The binder covered a mostly helical surface of an HPt domain-containing protein from Bacillota. On the target, a hydrophobic patch including Leu20, Leu28, Phe29 and Val64 was bordered by acidic Glu21 and Glu24 and by basic Lys32, Lys62 and Arg85.

Target sequence: MLEVFYRKVGGDYSNVLYRLENDETILLFLEKFLREDSYQNFLMKYAAHEEKEAYRCIHTLKGVSLNLGFGDLSRISEEIVNEFRAGFPELTVDQFAVLERRYNTVIEGIREVLQKSY

The starting design, a 93-residue minibinder, met this surface with its first and third helices: ELWRLLARAMRRLARLFYKAIKSGGDSESLEELEEAYEEFMEAFEELVEESEDSDDDDYDEVDDYAFLIIFAYDIIKELKEKRRRRRRRRRRR

The predicted pose of the binder on its target:
């Protein structure tokens, strides 16, 4: 059930439904997110100190999260985006842990939803 | 006004995604989907042009919508690929 999923990711199912009209479209976009690589690319580019690319990756992750209704993931992503405005930020271990946990919650939730819909 | 136009285009696109799913990706539904995608792209492009004239943080959402465009394009491409495979198999016999 998408309602349960959206509660787990800190989102608003009604808002997402209004934007994407129907569950079938929502599920298509959620399935596509499983193949989205902005999170993994952000980790790589940040570790390599590639500022512009790391910023692009986390900014993409924030935008995707916001529009697909992953509210918790969107908020930590936006926090990190804002820190890049002052140059290459020294992100904390806690920020990375929060980002990872919220991302994994989304991924695991999507897989659960798609398994039940197949 | 531009935000409203973009939101309307996205909702129309979403309705046509539903139609394509239910029809199994027939050619009529995919043509309508491609037309709706073009309207969405046009509305988005106008918003991008307006955002380039503004330093308002409200236009950070323009980049957020760019990803929906990429997602929609990829999904449409996958639906067309599935139709092409079905048509090839039918033509072979």
């Amino acid at each position: 059930m998408l309602e349960v999923f959206y509660r787990k990711v800190g989102g608003d199912y009604s808002n997402v439904l209004y934007r994407l009209e129907n569950d079938e479209t929502i599920l298509l976009f959620l399935e596509k997110f499983l193949r989205e690589d902005s999170y993994q690319n952000f980790l790589m580019k940040y570790a390599a100190h590639e500022e512009k690319e790391a910023y692009r990756c986390i900014h993409t992750l924030k935008g995707v999260s916001l529009n697909l209704g992953f509210g918790d993931l969107s908020r930590i992503s936006e926090e990190i985006v804002n820190e890049f405005r002052a140059g290459f930020p020294e992100l904390t271990v806690d920020q990375f842990a929060v980002l990872e946990r919220r991302y994994n919650t989304v991924i695991e939730g999507i897989r659960e939803v798609l398994q039940k819909s197949y | 006004e531009l935000w409203r136009l973009l939101a309307r285009a996205m909702r129309r696109l979403a309705r046509l995604f539903y139609k394509a799913i239910k029809s199994g990706g027939d050619s009529e539904s995919l043509e309508e989907l491609e037309e709706a995608y073009e309207e969405f792209m046009e509305a988005f492009e106008e918003l991008v042009e307006e955002s380039e004239d503004s330093d308002d943080d409200d236009y950070d959402e323009v980049d957020d919508y760019a990803f929906l465009i990429i997602f929609a394009y990829d999904i449409i491409k996958e639906l067309k690929e599935k139709r092409r495979r079905r048509r090839r198999r039918r033509r072979r016999r």

All structures and binding effects here were computed, not measured. Each candidate carried one swap and was compared with the reference, the best design up to that point.

## Candidate 1: Asp64

The binder was altered by swapping aspartate 64 to asparagine, and its predicted grip loosened. The aspartate had formed a salt bridge with target Lys62 and rested against Gly63. The candidate could not be placed confidently, perhaps because a neutral amide cannot keep that charge pairing.

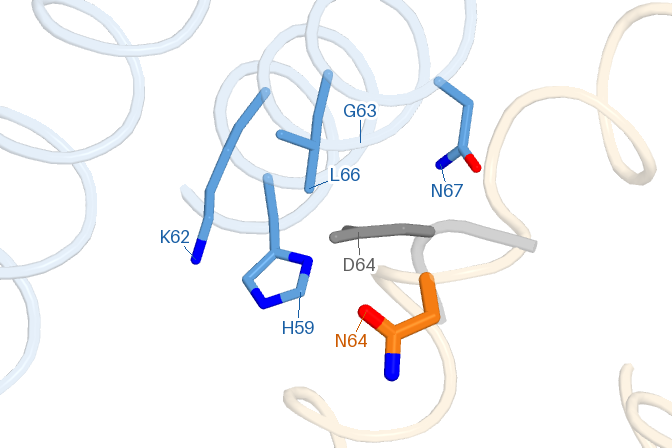
Aspartate 64 (gray) to asparagine (orange), with target residues including Lys62 and Gly63 in blue. Throughout, dashed lines are the polar contacts of just the one model drawn; the text counts only contacts that most of the models share.

## Candidate 2: Arg15

With arginine 15 changed to asparagine, the binder was expected to bind less avidly than the reference. The arginine had lain against target Glu21 in a salt bridge. No reliable pose emerged, suggesting that asparagine lacked the necessary reach or charge.

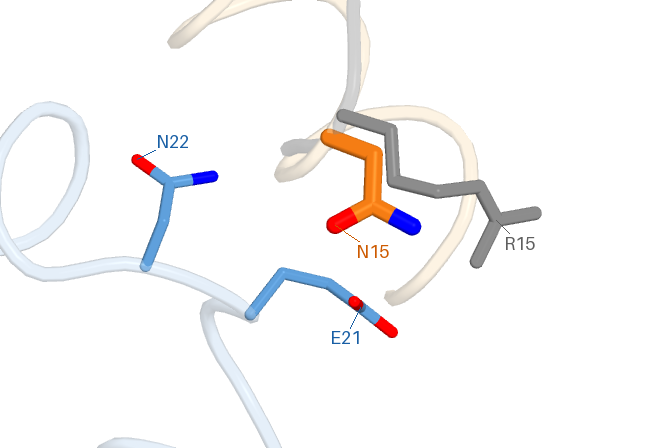
Arginine 15 to asparagine, overlaid on the earlier design's pose, near target Glu21 and Asn22.

## Candidate 3: Tyr18

Judged against the reference, tyrosine 18 to arginine conferred greatly improved predicted binding. Arginine kept the tyrosine's contacts with target Asn22 and Glu24 and added a salt bridge to Glu24, so its charge probably suited this acidic edge. Binder Asp64 also gained contacts with target Lys62, Leu66 and Asn67. This candidate became the reference.

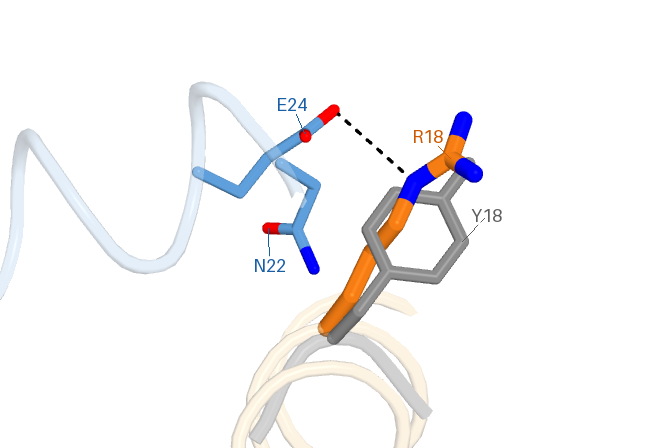
Tyrosine 18 to arginine, beside target Asn22 and Glu24.

## Candidate 4: Phe71

With phenylalanine 71 to methionine, computed affinity stayed about level, and the reference was retained. Methionine still met target Phe29, Lys32 and Leu68, but lacked the ring's contacts with Phe33, Glu36 and Val64. A flexible hydrophobic chain apparently sufficed, although contacts also shifted elsewhere.

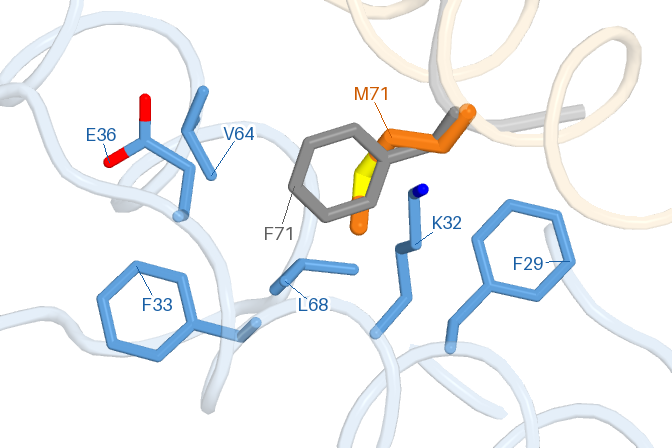
Phenylalanine 71 to methionine, among target Phe29, Lys32, Phe33 and Leu68.

## Candidate 5: Met10

Swapping methionine 10 to glutamine loosened the modelled grip considerably. Methionine had leaned on target Leu20, whereas glutamine found no lasting partner, and binder Phe17 lost touch with target Leu28. A polar amide was probably a poor match for the leucine's oily surface.

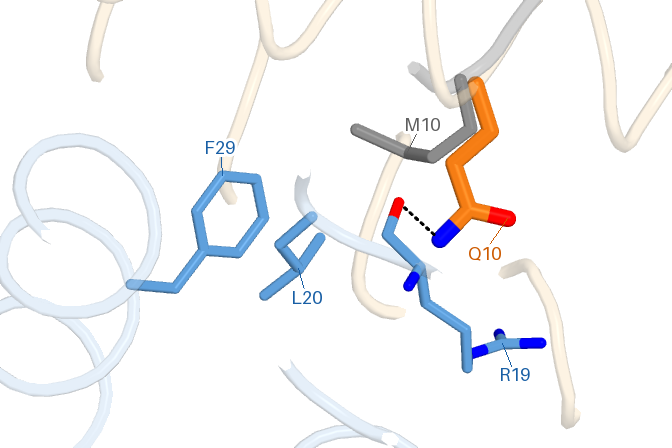
Methionine 10 to glutamine, near target Arg19, Leu20 and Phe29.

## Candidate 6: Tyr65

The candidate with tyrosine 65 to glutamate was predicted to bind far less avidly than the reference. Tyrosine had only grazed target Asn67, too little contact to explain why the pose became uncertain. Another negative charge beside binder Asp63 and Asp64 may have been unfavorable.

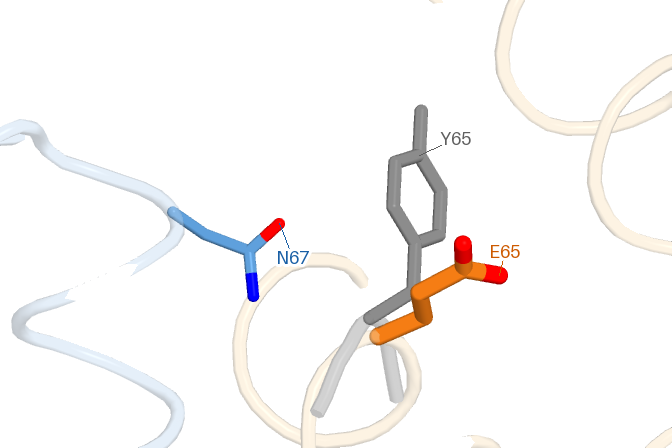
Tyrosine 65 to glutamate, beside target Asn67.

## Candidate 7: Tyr65

Relative to the reference, tyrosine 65 to alanine sharply diminished predicted binding. Again no dependable pose was found. Alanine is neutral, so added charge could not explain both results, and the position seemed to matter more than its faint contact with target Asn67 implied.

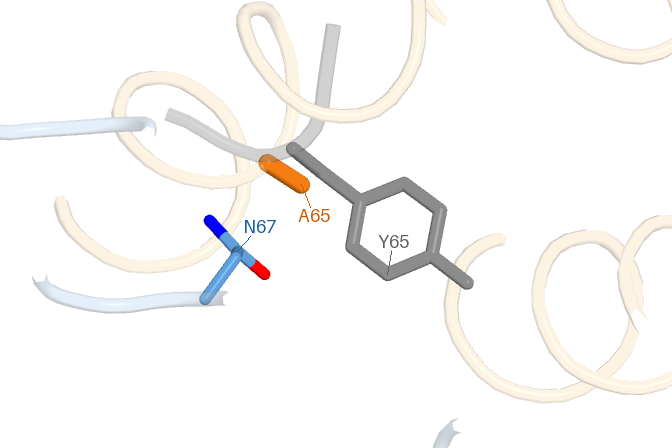
Tyrosine 65 to alanine, beside target Asn67.

## Candidate 8: Phe71

With phenylalanine 71 to glutamine, predicted affinity fell steeply. Glutamine reached target Phe29 and Lys32 but not Phe33, Glu36, Val64 or Leu68. The similarly sized methionine had been tolerated and had kept the Leu68 contact, suggesting that hydrophobicity mattered more here than an aromatic ring.

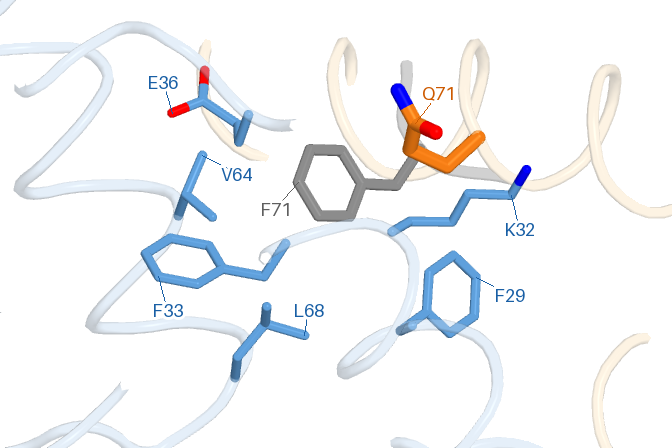
Phenylalanine 71 to glutamine, among target Phe29, Lys32, Val64 and Leu68.

## Candidate 9: Tyr65

The binder was altered by swapping tyrosine 65 to glutamine, which left its computed grip much as it was. Glutamine replaced the tyrosine's glancing contact with a hydrogen bond to target Asn67. Together, the variants suggested a preference for a fairly long, uncharged side chain with a polar tip. The reference kept its tyrosine.

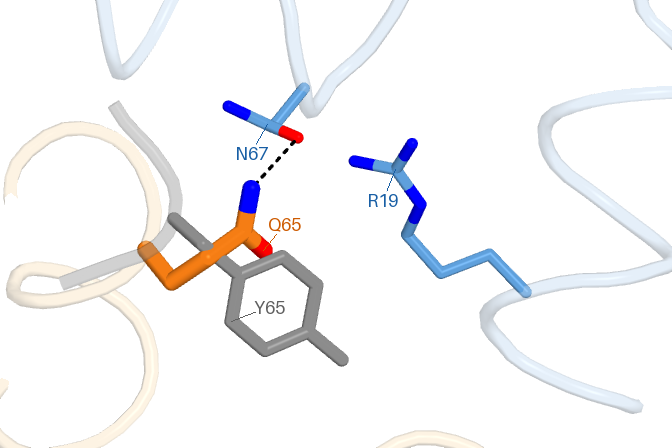
Tyrosine 65 to glutamine, near target Arg19 and Asn67.

## Candidate 10: Phe67

Carrying phenylalanine 67 to lysine, the binder was expected to bind much less avidly than the reference. The ring had covered target Thr60, Gly63 and Val64. The candidate had no trustworthy pose, possibly because burying a charge against this uncharged patch was costly.

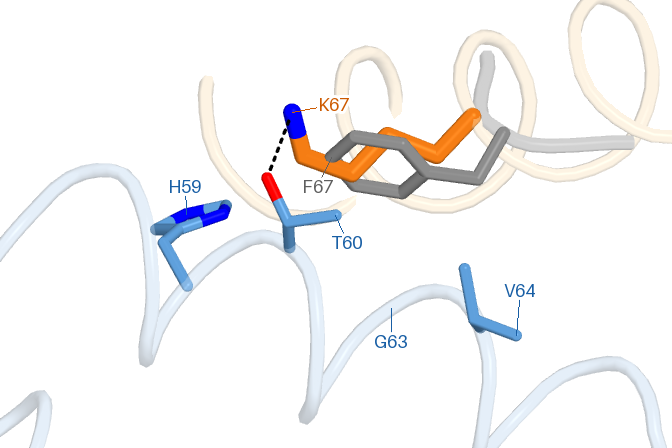
Phenylalanine 67 to lysine, facing target Thr60, Gly63 and Val64.

## Candidate 11: Arg18

Compared with the reference, arginine 18 to histidine greatly weakened modelled binding. Arginine had touched target Asn22 and formed a salt bridge with Glu24, while the histidine candidate's placement was uncertain. Histidine is shorter and mostly neutral, so this result, like the comparison with tyrosine, pointed to a long, positive side chain.

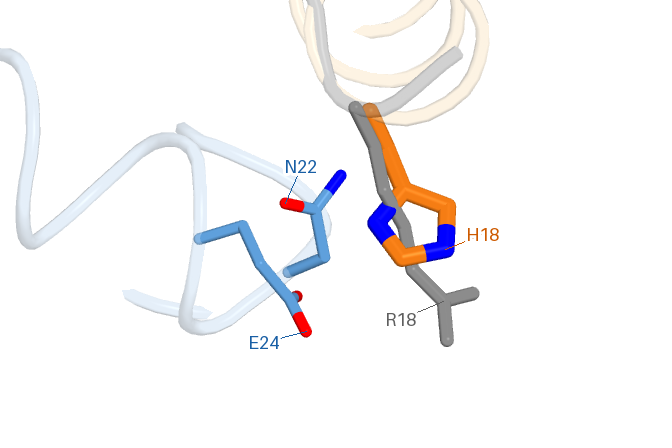
Arginine 18 to histidine, beside target Asn22 and Glu24.

## Candidate 12: Phe67

With phenylalanine 67 to proline, predicted affinity rose, and the candidate became the reference. Proline kept the contact with target Val64 but gave up Thr60 and Gly63, while binder Met10 gained target Phe29. These contacts did not clearly explain the gain. Proline is compact and, unlike lysine, nonpolar, and it may have bent the third helix into a better fit.

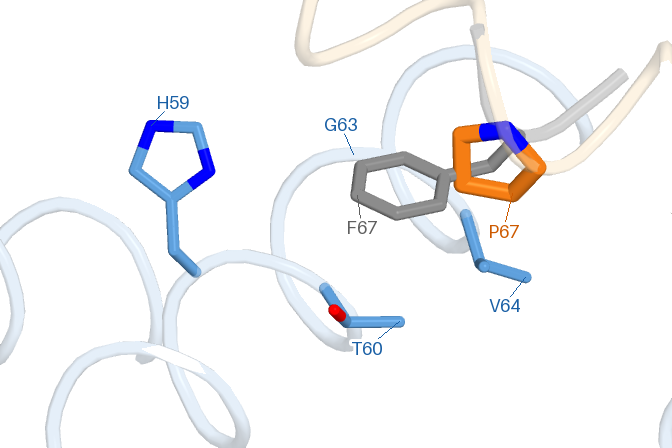
Phenylalanine 67 to proline, facing target Thr60, Gly63 and Val64.

## Candidate 13: Asp74

Swapping aspartate 74 to glutamate left the predicted grip essentially unchanged, and the swap was not adopted. Both acids lay against target Lys32 and formed a salt bridge with it. The flexible lysine could presumably accommodate either length.

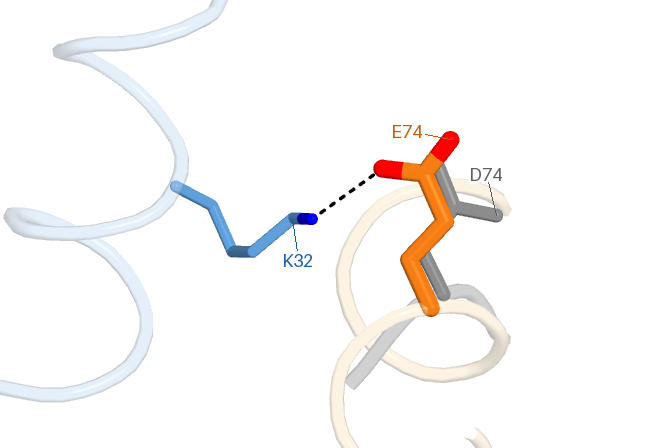
Aspartate 74 to glutamate, beside target Lys32.

## Candidate 14: Ser51

The binder with serine 51 to glycine was predicted to bind far less avidly than the reference. Neither residue made sustained contact with the target from this spot in the second helix, so any effect was likely indirect. Glycine may have loosened the helix, and binder Met10 did lose its contact with target Phe29.

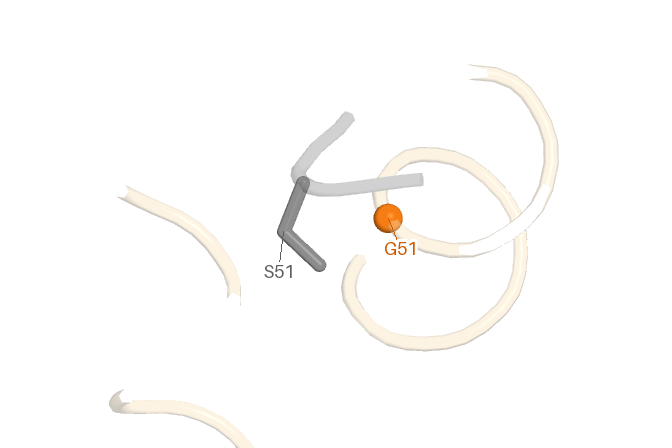
Serine 51 to glycine, with no target residue near enough to be drawn.

## Candidate 15: Asp64

Judged against the reference, now containing Arg18 and Pro67, aspartate 64 to asparagine greatly diminished computed binding. Asparagine kept a backbone-mediated hydrogen bond with target Asn67 but lost the Lys62 salt bridge and the contacts with Gly63 and Leu66. The salt bridge between binder Asp74 and target Lys32 also disappeared. As in the first candidate, the negative charge appeared to matter.

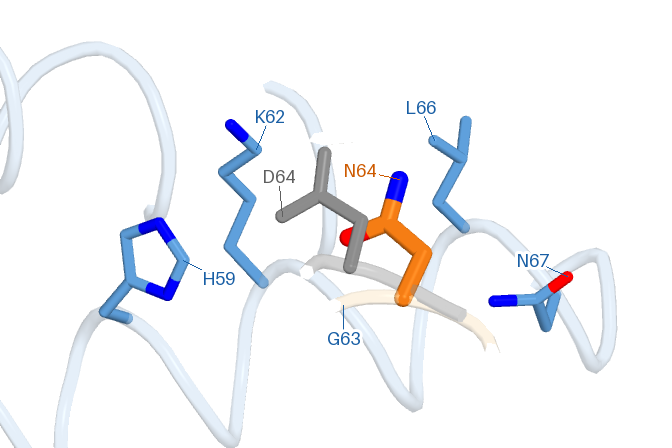
Aspartate 64 to asparagine, near target Lys62, Gly63, Leu66 and Asn67.

## Candidate 16: Ile21

With isoleucine 21 to valine, modelled affinity hardly moved, so the reference stood. Both branched hydrophobic side chains sat against target Leu28, suggesting that isoleucine's extra carbon was dispensable.

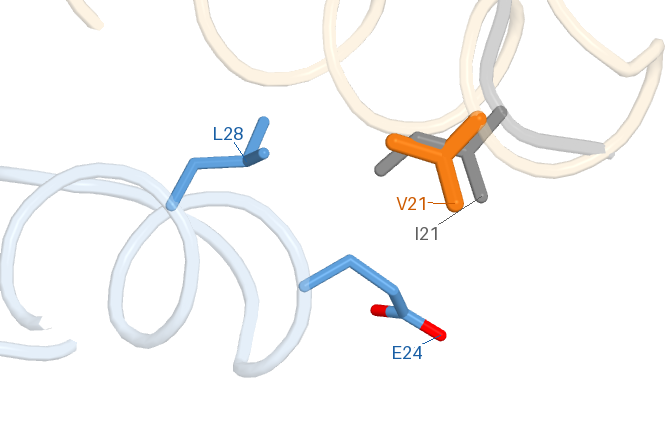
Isoleucine 21 to valine, near target Glu24 and Leu28.

## Candidate 17: Asp60

The binder was altered by swapping aspartate 60 to glutamate, and its expected grip stayed about the same. Aspartate had formed a salt bridge with target Arg85, which glutamate only brushed. That pairing probably contributed little, and the reference was kept.

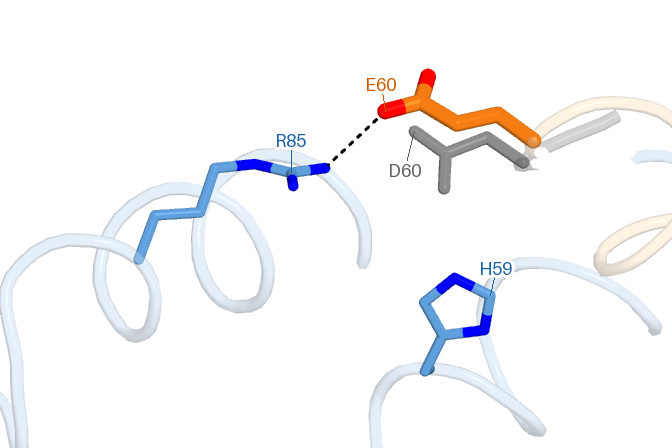
Aspartate 60 to glutamate, near target His59 and Arg85.

## Candidate 18: Ile75

The candidate with isoleucine 75 to tryptophan was expected to bind much less avidly than the reference. Isoleucine had nestled against target Leu28 and Phe29. The candidate could not be positioned with confidence, perhaps because the bulky indole did not fit that space.

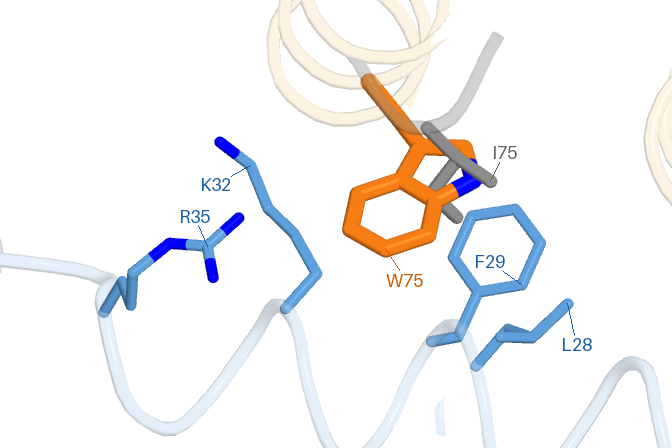
Isoleucine 75 to tryptophan, near target Leu28, Phe29 and Lys32.

## Final design

The best design was candidate 12, which combined tyrosine 18 to arginine with phenylalanine 67 to proline. It was predicted to bind far better than the starting design, with a confidently modelled interface.

Final sequence: ELWRLLARAMRRLARLFRKAIKSGGDSESLEELEEAYEEFMEAFEELVEESEDSDDDDYDEVDDYAPLIIFAYDIIKELKEKRRRRRRRRRRR

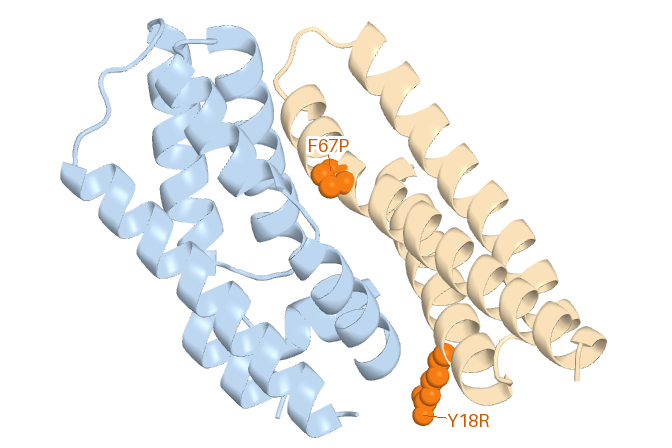
The final complex, with the target in pale blue, the binder in pale orange and the changed side chains as orange spheres.

## What the target wanted

The predictions favored a hydrophobic center, with binder Met10, Phe17, Ile21, Leu68, Phe71 and Ile75 covering the patch around target Leu20, Leu28 and Phe29. Methionine was tolerated at binder position 71 and valine at 21, and proline was preferred at 67.

Around that center, they favored complementary charges: binder Arg15 and Arg18 opposite target Glu21 and Glu24, and binder Asp64 opposite target Lys62. Either acid served at binder positions 60 and 74, and either tyrosine or glutamine at 65.

The binder changes to avoid, by these predictions, were glutamine at 10 or 71, lysine at 67, tryptophan at 75, alanine or glutamate at 65, glycine at 51, and loss of charge at 15, 18 or 64.